The starting design is an 85-residue minibinder that rests its third and fourth helices against a CdiI immunity protein domain-containing protein from the Terrabacteria group. All structures and binding effects described here are computed predictions, not laboratory measurements.

Target: MHGIIDIEATIAGADSEFPALFQLFGGYFHQDWHEDYATTRDAASAFVREAPPDGVRAAVRELDQLLDMRLDEATLSRLLREGFDCNYVPQVDELTNHDWLVQLRQLLMPGART

Starting design: MDEEEEKLEAKIIDILREMGLSPGSIRQILEFIRSSKIRRKQLRVVMRQIRENPESGMELLRWWLPKVVEQYERRVRRRREEEEE

This is the structural model for those sequences.
């Protein structure tokens, strides 16, 4: 095991360790998400508008926890795809997974202050 | 299925009825949830939240179920459109 982080356990238990992110990605970045949202900004804005305020605050905290793990891009890609079933691939917009998660955090912050 | 899961399923059925869904659609949506590892995990998140804070957990359930219904109905509609090609 690498330190206290077990990446395989994190992927398998993403819903337990990151419950708010699990619901965000499942609800707004599912396999058909483009039918509802033209851009990831639109999806994030809908989440801030629609989700319980506690859920938006939790998602921001969980993004901070995830980013603090400092996972490499290959591991982030696995976690997003296999752990969260996230169907957005940041590379289509010339973003790394890390940069997209930072961008997502910034988009959620206005809702987290309420 | 244990007692906690049965109670949650009853709450789900009640909410789906409030949304105007038929008994047939409700059965199909329950199967849509049960047949997916991801949706079962989403349900588990809701169940844990209800356990920790019932009011907040019910708010989460009422937000989540319409998202599930929307995804289900879109999948059914897409399948029908593909069969017509």
């Amino acid at each position: 095991m690498h330190g206290i982080i077990d990446i395989e356990a994190t992927i398998a238990g993403a819903d337990s360790e990151f419950p708010a992110l699990f619901q965000l990605f499942g609800g707004y970045f599912h396999q058909d998400w483009h039918e509802d949202y033209a851009t990831t900004r639109d999806a994030a804005s809908a989440f801030v508008r629609e989700a319980p305020p506690d859920g938006v605050r939790a998602a921001v905290r969980e993004l901070d926890q995830l980013l603090d793990m400092r996972l490499d891009e290959a591991t982030l890609s696995r976690l997003l795809r296999e752990g969260f079933d996230c169907n957005y691939v940041p590379q289509v917009d010339e973003l790394t997974n890390h940069d997209w998660l930072v961008q997502l955090r910034q988009l959620l912050m206005p809702g987290a202050r309420t | 299925m244990d007692e906690e899961e049965e109670k949650l399923e009853a709450k789900i059925i009640d909410i789906l009825r409030e949304m105007g869904l038929s008994p047939g659609s409700i059965r199909q949506i329950l199967e849509f949830i049960r047949s997916s590892k991801i949706r079962r995990k989403q349900l588990r998140v809701v169940m844990r939240q209800i356990r920790e804070n019932p009011e907040s957990g019910m708010e989460l359930l009422r937000w989540w179920l319409p998202k599930v219904v929307e995804q289900y109905e879109r999948r059914v509609r897409r399948r029908r459109e593909e069969e017509e090609e």

Binder helix 3 covers target Asp15, Pro19, Phe22 and Gln23. Helix 4 sets Trp63 against target Tyr28, Phe47 and Pro52, then runs past the target's acidic Asp32, Glu35 and Asp36. Below, mutated residues belong to the binder and their contact partners to the target.

Problem: In helix 3, Gln42 touches Phe22 and Gln23, and Val45 touches Asp15, Pro19 and Gln23. In helix 4, Lys67 salt-bridges Glu50, and Gln71 hydrogen-bonds to Gly26's backbone. What follows from p.Gln42Lys, p.Val45Leu, p.Lys67Ala and p.Gln71Met?

Solution: The predicted effect is strongly negative. No reliable binding arrangement emerges, so contacts cannot identify the culprit.

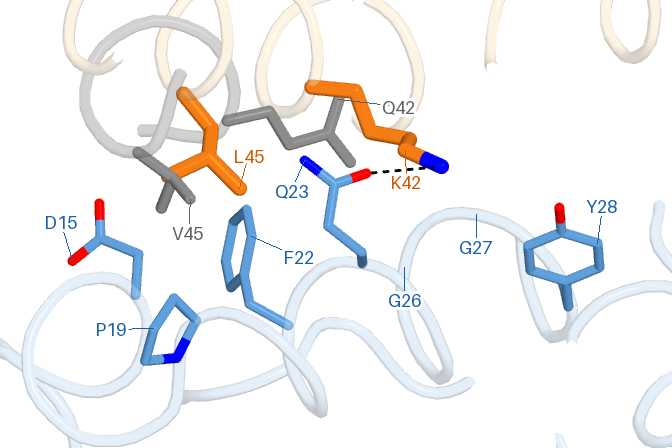
Mutations p.Gln42Lys and p.Val45Leu near target Phe22 and Gln23, with old side chains gray, new ones orange and target residues blue. These views use one predicted model apiece and draw its polar contacts as dashes; the text counts only contacts that most of the models share.

Problem: Lys41 in helix 3 salt-bridges Asp15, while Arg74 in helix 4 pairs with Glu35 and Asp36. How do p.Lys41Arg and p.Arg74Phe fare?

Solution: The predicted effect is neutral, and neither is kept. Arg41 retains the bridge and adds backbone hydrogen bonds, while Phe74 trades its bridges for packing. Gains and losses may cancel.

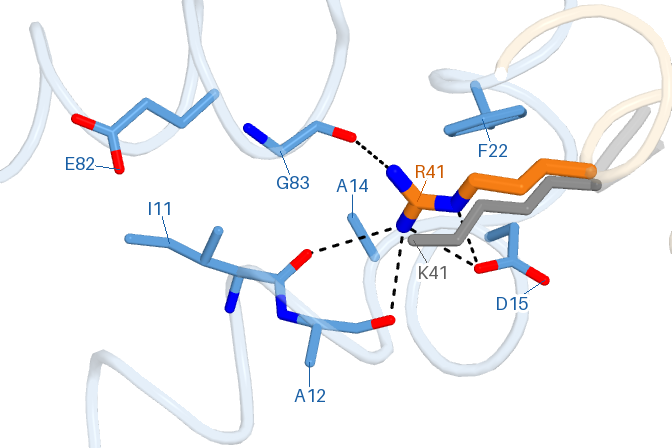
Mutation p.Lys41Arg beside target Ile11, Ala12, Asp15 and Gly83.

Problem: Gln42 lies against Phe22 and Gln23, and Arg44 pairs with Asp15. What about p.Gln42Tyr with p.Arg44Ala?

Solution: This design underperforms badly in silico and cannot be placed confidently. Tyrosine may be too bulky here.

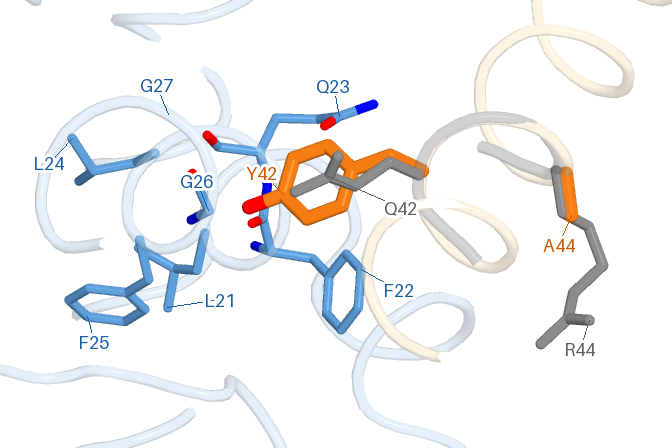
Mutations p.Gln42Tyr and p.Arg44Ala overlaid on the earlier pose, near target Phe22 and Gln23.

Problem: Lys41 engages Ala12, Asp15 and Phe22, and Glu59 in helix 4 touches Pro52. What do p.Lys41Thr and p.Glu59Lys do?

Solution: Their predicted effect is sharply negative. Thr41 still packs but loses the Asp15 bridge and Ala12 hydrogen bond, Lys59 only grazes Pro52, and binder Arg44 and Val45 release Asp15. A looser hold on that aspartate probably contributes.

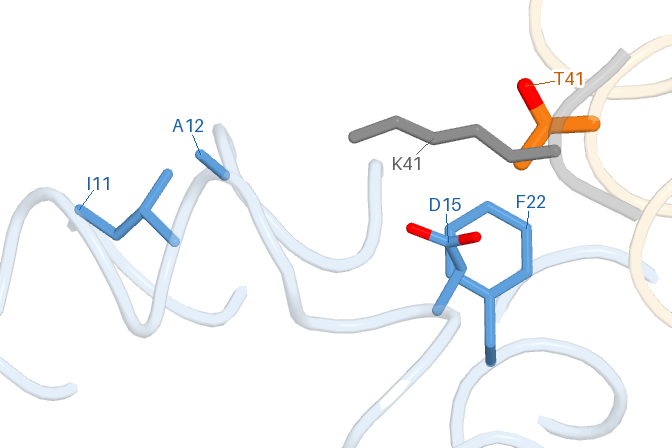
Mutation p.Lys41Thr beside target Ala12, Asp15 and Phe22.

Problem: Gln42 contacts Phe22 and Gln23, while Ser56 in helix 4 brushes Asp54. How does p.Gln42Tyr fare with p.Ser56Lys?

Solution: The design greatly underperforms in silico, with no dependable pose. Suspicion falls on the recurring tyrosine, though it is not tested alone.

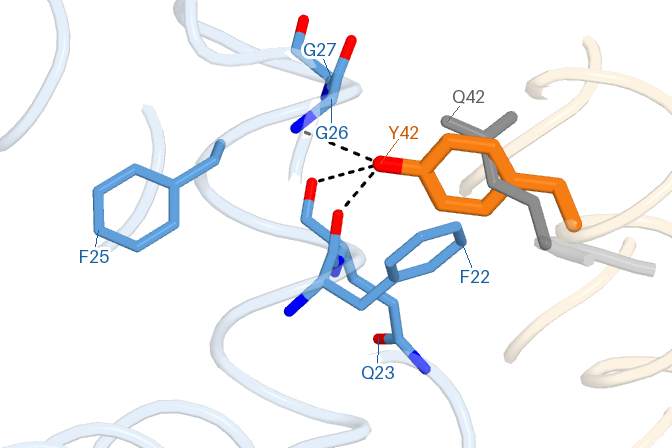
Mutation p.Gln42Tyr near target Phe22, Gln23 and Gly26.

Problem: Lys41 and Gln42 both touch Phe22, and the lysine bridges to Asp15. What comes of p.Lys41Leu with p.Gln42Tyr?

Solution: A large negative effect is predicted, and the placement is uncertain. Leucine cannot pair with aspartate, which may compound crowding by tyrosine.

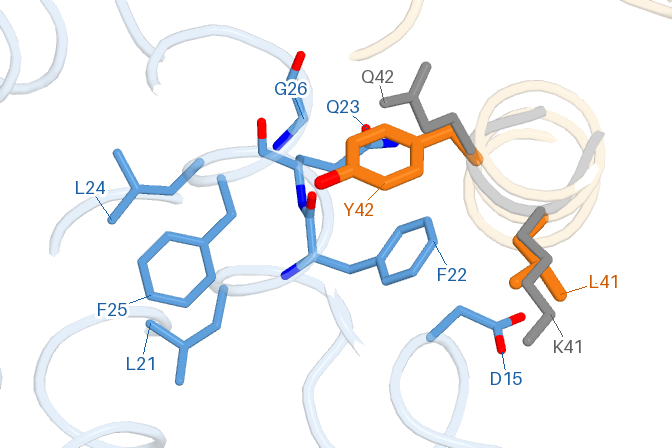
Mutations p.Lys41Leu and p.Gln42Tyr overlaid on the earlier pose, near target Asp15 and Phe22.

Problem: Gln42 meets Phe22 and Gln23, while Lys67 contacts Tyr28, Tyr37 and Glu50. What happens with p.Gln42Glu and p.Lys67Arg?

Solution: The pair underperforms severely in silico, yielding no trustworthy interface. Glutamate is about glutamine's size, so charge may matter at position 42, although the larger arginine could also be responsible.

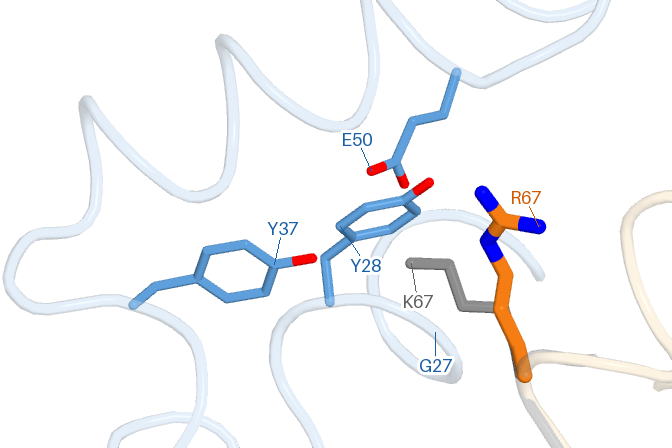
Mutation p.Lys67Arg overlaid on the earlier pose, beside target Tyr28, Tyr37 and Glu50.

Problem: Val45 touches Pro19, Glu70 sits near the like-charged Asp36, Gln71 touches His30, and Arg74 pairs with Glu35 and Asp36. What of p.Val45Phe, p.Glu70Asp, p.Gln71Met and p.Arg74Lys?

Solution: The predicted effect is heavily negative, without a convincing pose. Phenylalanine may overfill its site, but four mutations obscure the cause.

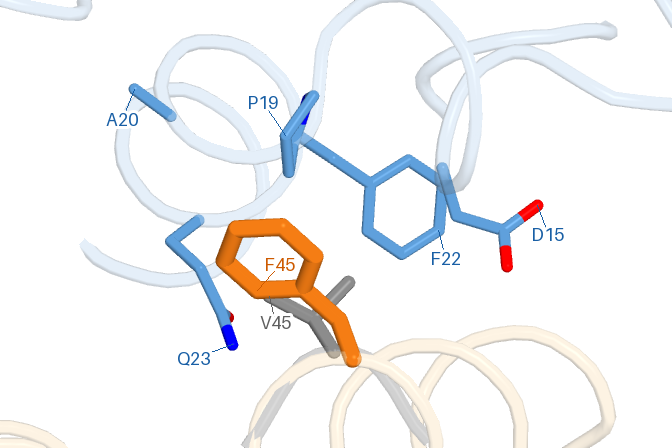
Mutation p.Val45Phe overlaid on the earlier pose, near target Pro19, Phe22 and Gln23.

Problem: Arg44 bridges to Asp15, and Val45 rests on Asp15, Pro19 and Gln23. How do p.Arg44Asn and p.Val45Ile compare with the start, still the running best?

Solution: The design outperforms it in silico and becomes the running best. Ile45 additionally reaches Phe22, whereas Asn44 makes no lasting contact and binder Arg48 loses its bonds to Asp15. Better hydrophobic packing plausibly outweighs the polar losses.

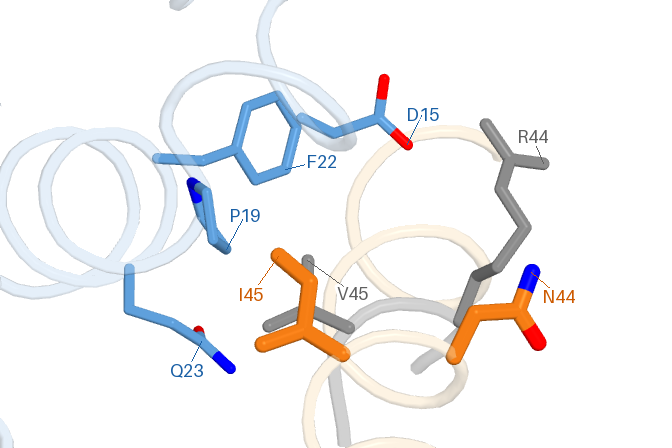
Mutations p.Arg44Asn and p.Val45Ile near target Asp15, Pro19, Phe22 and Gln23.

Problem: Ile15 in helix 1 has no regular partner, Ile38 in helix 3 touches Phe22 and Asp85, Glu70 neighbors Asp36, and Gln71 contacts Gly26 and His30. What follows from p.Ile15Val, p.Ile38Gln, p.Glu70Gln and p.Gln71Arg?

Solution: The design roughly ties in silico and is set aside. Gln38 hydrogen-bonds to Phe84's backbone and Gln70 to Asp36, gains perhaps offset by Arg71 losing the Gly26 bond.

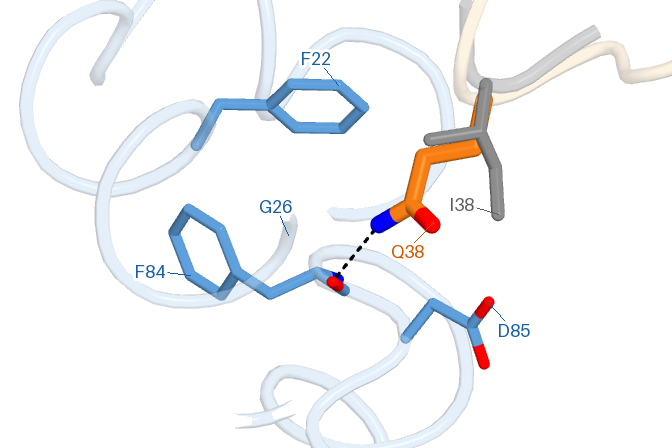
Mutation p.Ile38Gln beside target Phe22, Phe84 and Asp85.

Problem: Lys41 pairs with Asp15, while Val46, Arg48 and Leu60 skim Gln23, Asp15 and Pro52, respectively. What do p.Lys41Arg, p.Val46Arg, p.Arg48Asn and p.Leu60Lys bring?

Solution: The predicted effect is strongly negative, and the interface is unresolved. Since Arg41 is tolerated earlier, the other mutations seem likelier causes.

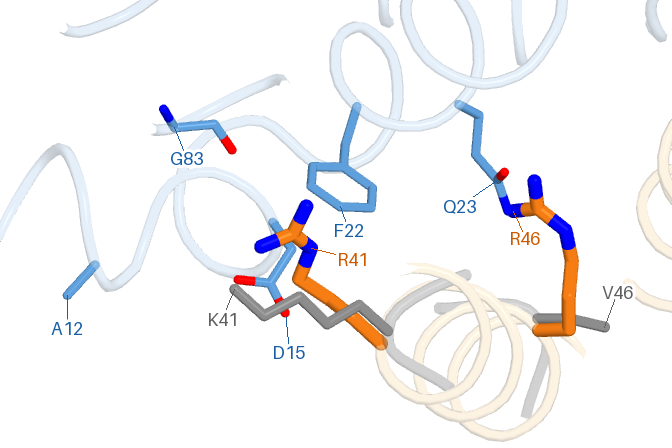
Mutations p.Lys41Arg and p.Val46Arg overlaid on the earlier pose, near target Asp15, Phe22 and Gln23.

Problem: Ile45 nestles among Asp15, Pro19, Phe22 and Gln23, Leu60 brushes Pro52, Glu70 neighbors Asp36, and Gln71 contacts Gly26 and His30. How do p.Ile45Glu, p.Leu60Ile, p.Glu70Asp and p.Gln71Arg fare?

Solution: They underperform by a wide margin in silico, with no reliable placement. One plausible cause is putting an acid on a hydrophobic patch beside target Asp15.

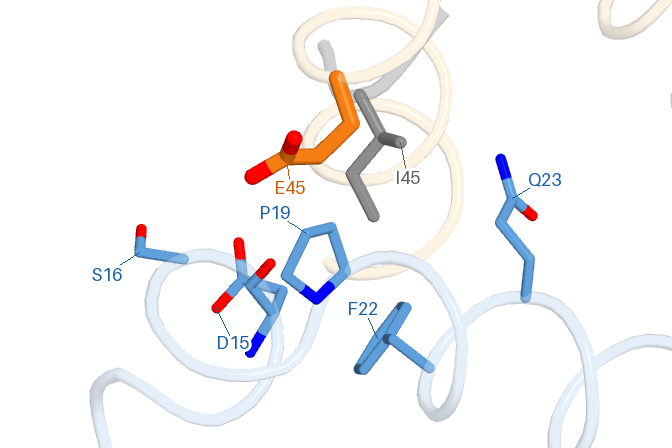
Mutation p.Ile45Glu overlaid on the earlier pose, beside target Asp15, Pro19 and Phe22.

Problem: Leu60 grazes Pro52, while Lys67 leans on Tyr28, hydrogen-bonds to Tyr37 and salt-bridges Glu50. What happens with p.Leu60Gln and p.Lys67Leu?

Solution: The predicted effect is positive, and both join the running best. Gln60 settles against Pro52, and Leu67 keeps only the Tyr28 contact. That aromatic ring may favor a nonpolar neighbor, though either mutation could supply the gain.

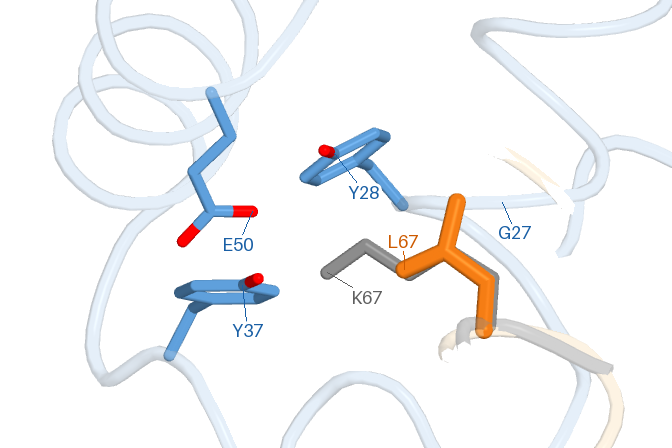
Mutation p.Lys67Leu beside target Tyr28, Tyr37 and Glu50.

Problem: Ile38 touches Phe22 and Asp85, and Gln60 touches Pro52. What about p.Ile38Lys with p.Gln60His?

Solution: Performance in silico is essentially unchanged, so the running best stays. Lys38 salt-bridges Asp85 and His60 hydrogen-bonds to Gln23, but binder Ser56 and Gln71 lose hydrogen bonds, possibly evening the balance.

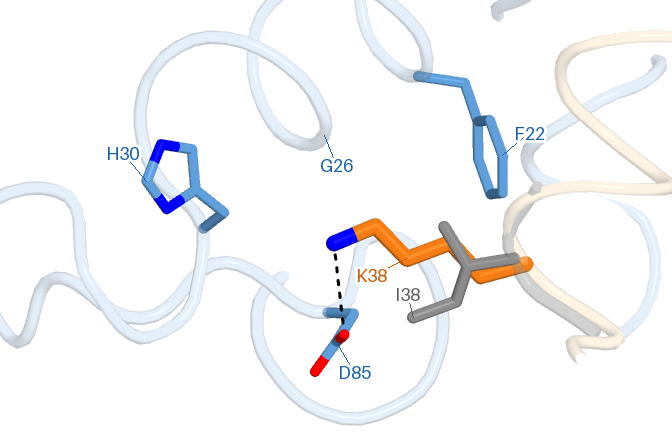
Mutation p.Ile38Lys near target Phe22, Gly26 and Asp85.

Problem: Lys41 holds Asp15 and Phe22, and Glu59 rests on Pro52. What comes of p.Lys41His and p.Glu59Tyr?

Solution: The design greatly underperforms in silico and lacks a credible pose. Histidine, shorter and mostly uncharged, probably pairs poorly with Asp15, and the tyrosine may also interfere.

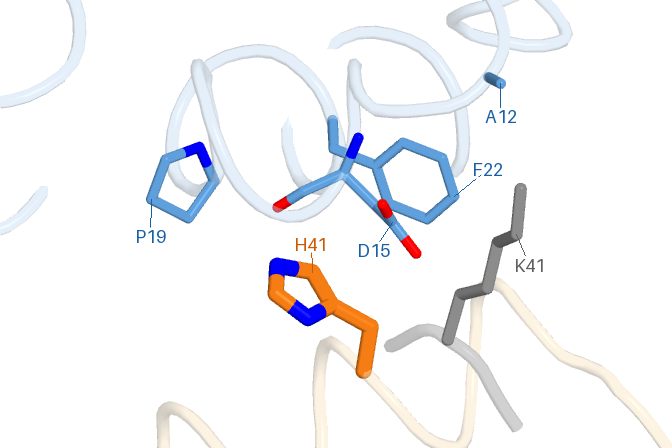
Mutation p.Lys41His near target Asp15 and Phe22.

Problem: Phe32 in helix 2 makes no consistent contact, Ile38 touches Phe22 and Asp85, Ser56 hydrogen-bonds to Asp54, and Glu70 neighbors Asp36. What do p.Phe32Met, p.Ile38Arg, p.Ser56Lys and p.Glu70Lys do?

Solution: Their predicted effect is positive, and all are kept. Arg38 salt-bridges Asp85 while still touching Phe22, Lys56 pairs with Asp54, and Lys70 merely brushes Asp36 but removes a like-charge encounter. Met32 gains no partner. Better charge matching likely helps, though no mutation is isolated.

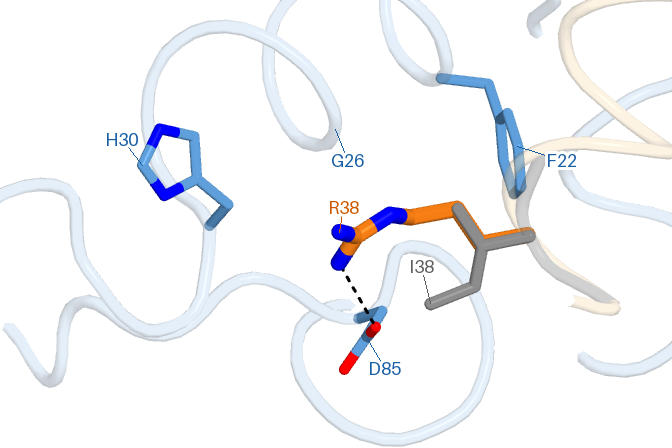
Mutation p.Ile38Arg beside target Phe22 and Asp85.

This design is the overall best and far outperforms the start in silico. It carries p.Phe32Met, p.Ile38Arg, p.Arg44Asn, p.Val45Ile, p.Ser56Lys, p.Leu60Gln, p.Lys67Leu and p.Glu70Lys.

Final design: MDEEEEKLEAKIIDILREMGLSPGSIRQILEMIRSSKRRRKQLNIVMRQIRENPEKGMEQLRWWLPLVVKQYERRVRRRREEEEE

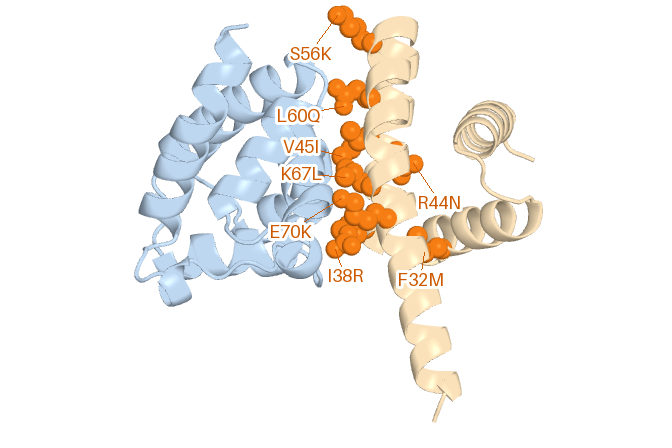
The final complex, with the target pale blue, the binder pale orange and side chains that differ from the start as orange spheres.

The predictions favor a snug, largely nonpolar center: binder Ile45 on target Pro19 and Phe22, Leu67 on target Tyr28, and the never-mutated Trp63 among target Tyr28, Phe47 and Pro52. Neutral glutamines suit binder position 42, against target Phe22 and Gln23, and position 60, against target Pro52. Around this center, the predictions favor long, positive side chains. Binder Arg38, Lys41 and Lys56 meet target Asp85, Asp15 and Asp54, respectively, while binder Arg74, Arg77 and Arg78 cover the target's Asp32, Glu35 and Asp36 patch.

The predictions disfavor designs that replace binder Gln42, remove the positive charge at 41, or put an aromatic or acidic residue at 45, although each such mutation comes with others. Salt bridges at binder positions 44 and 67 appear dispensable when nearby packing improves.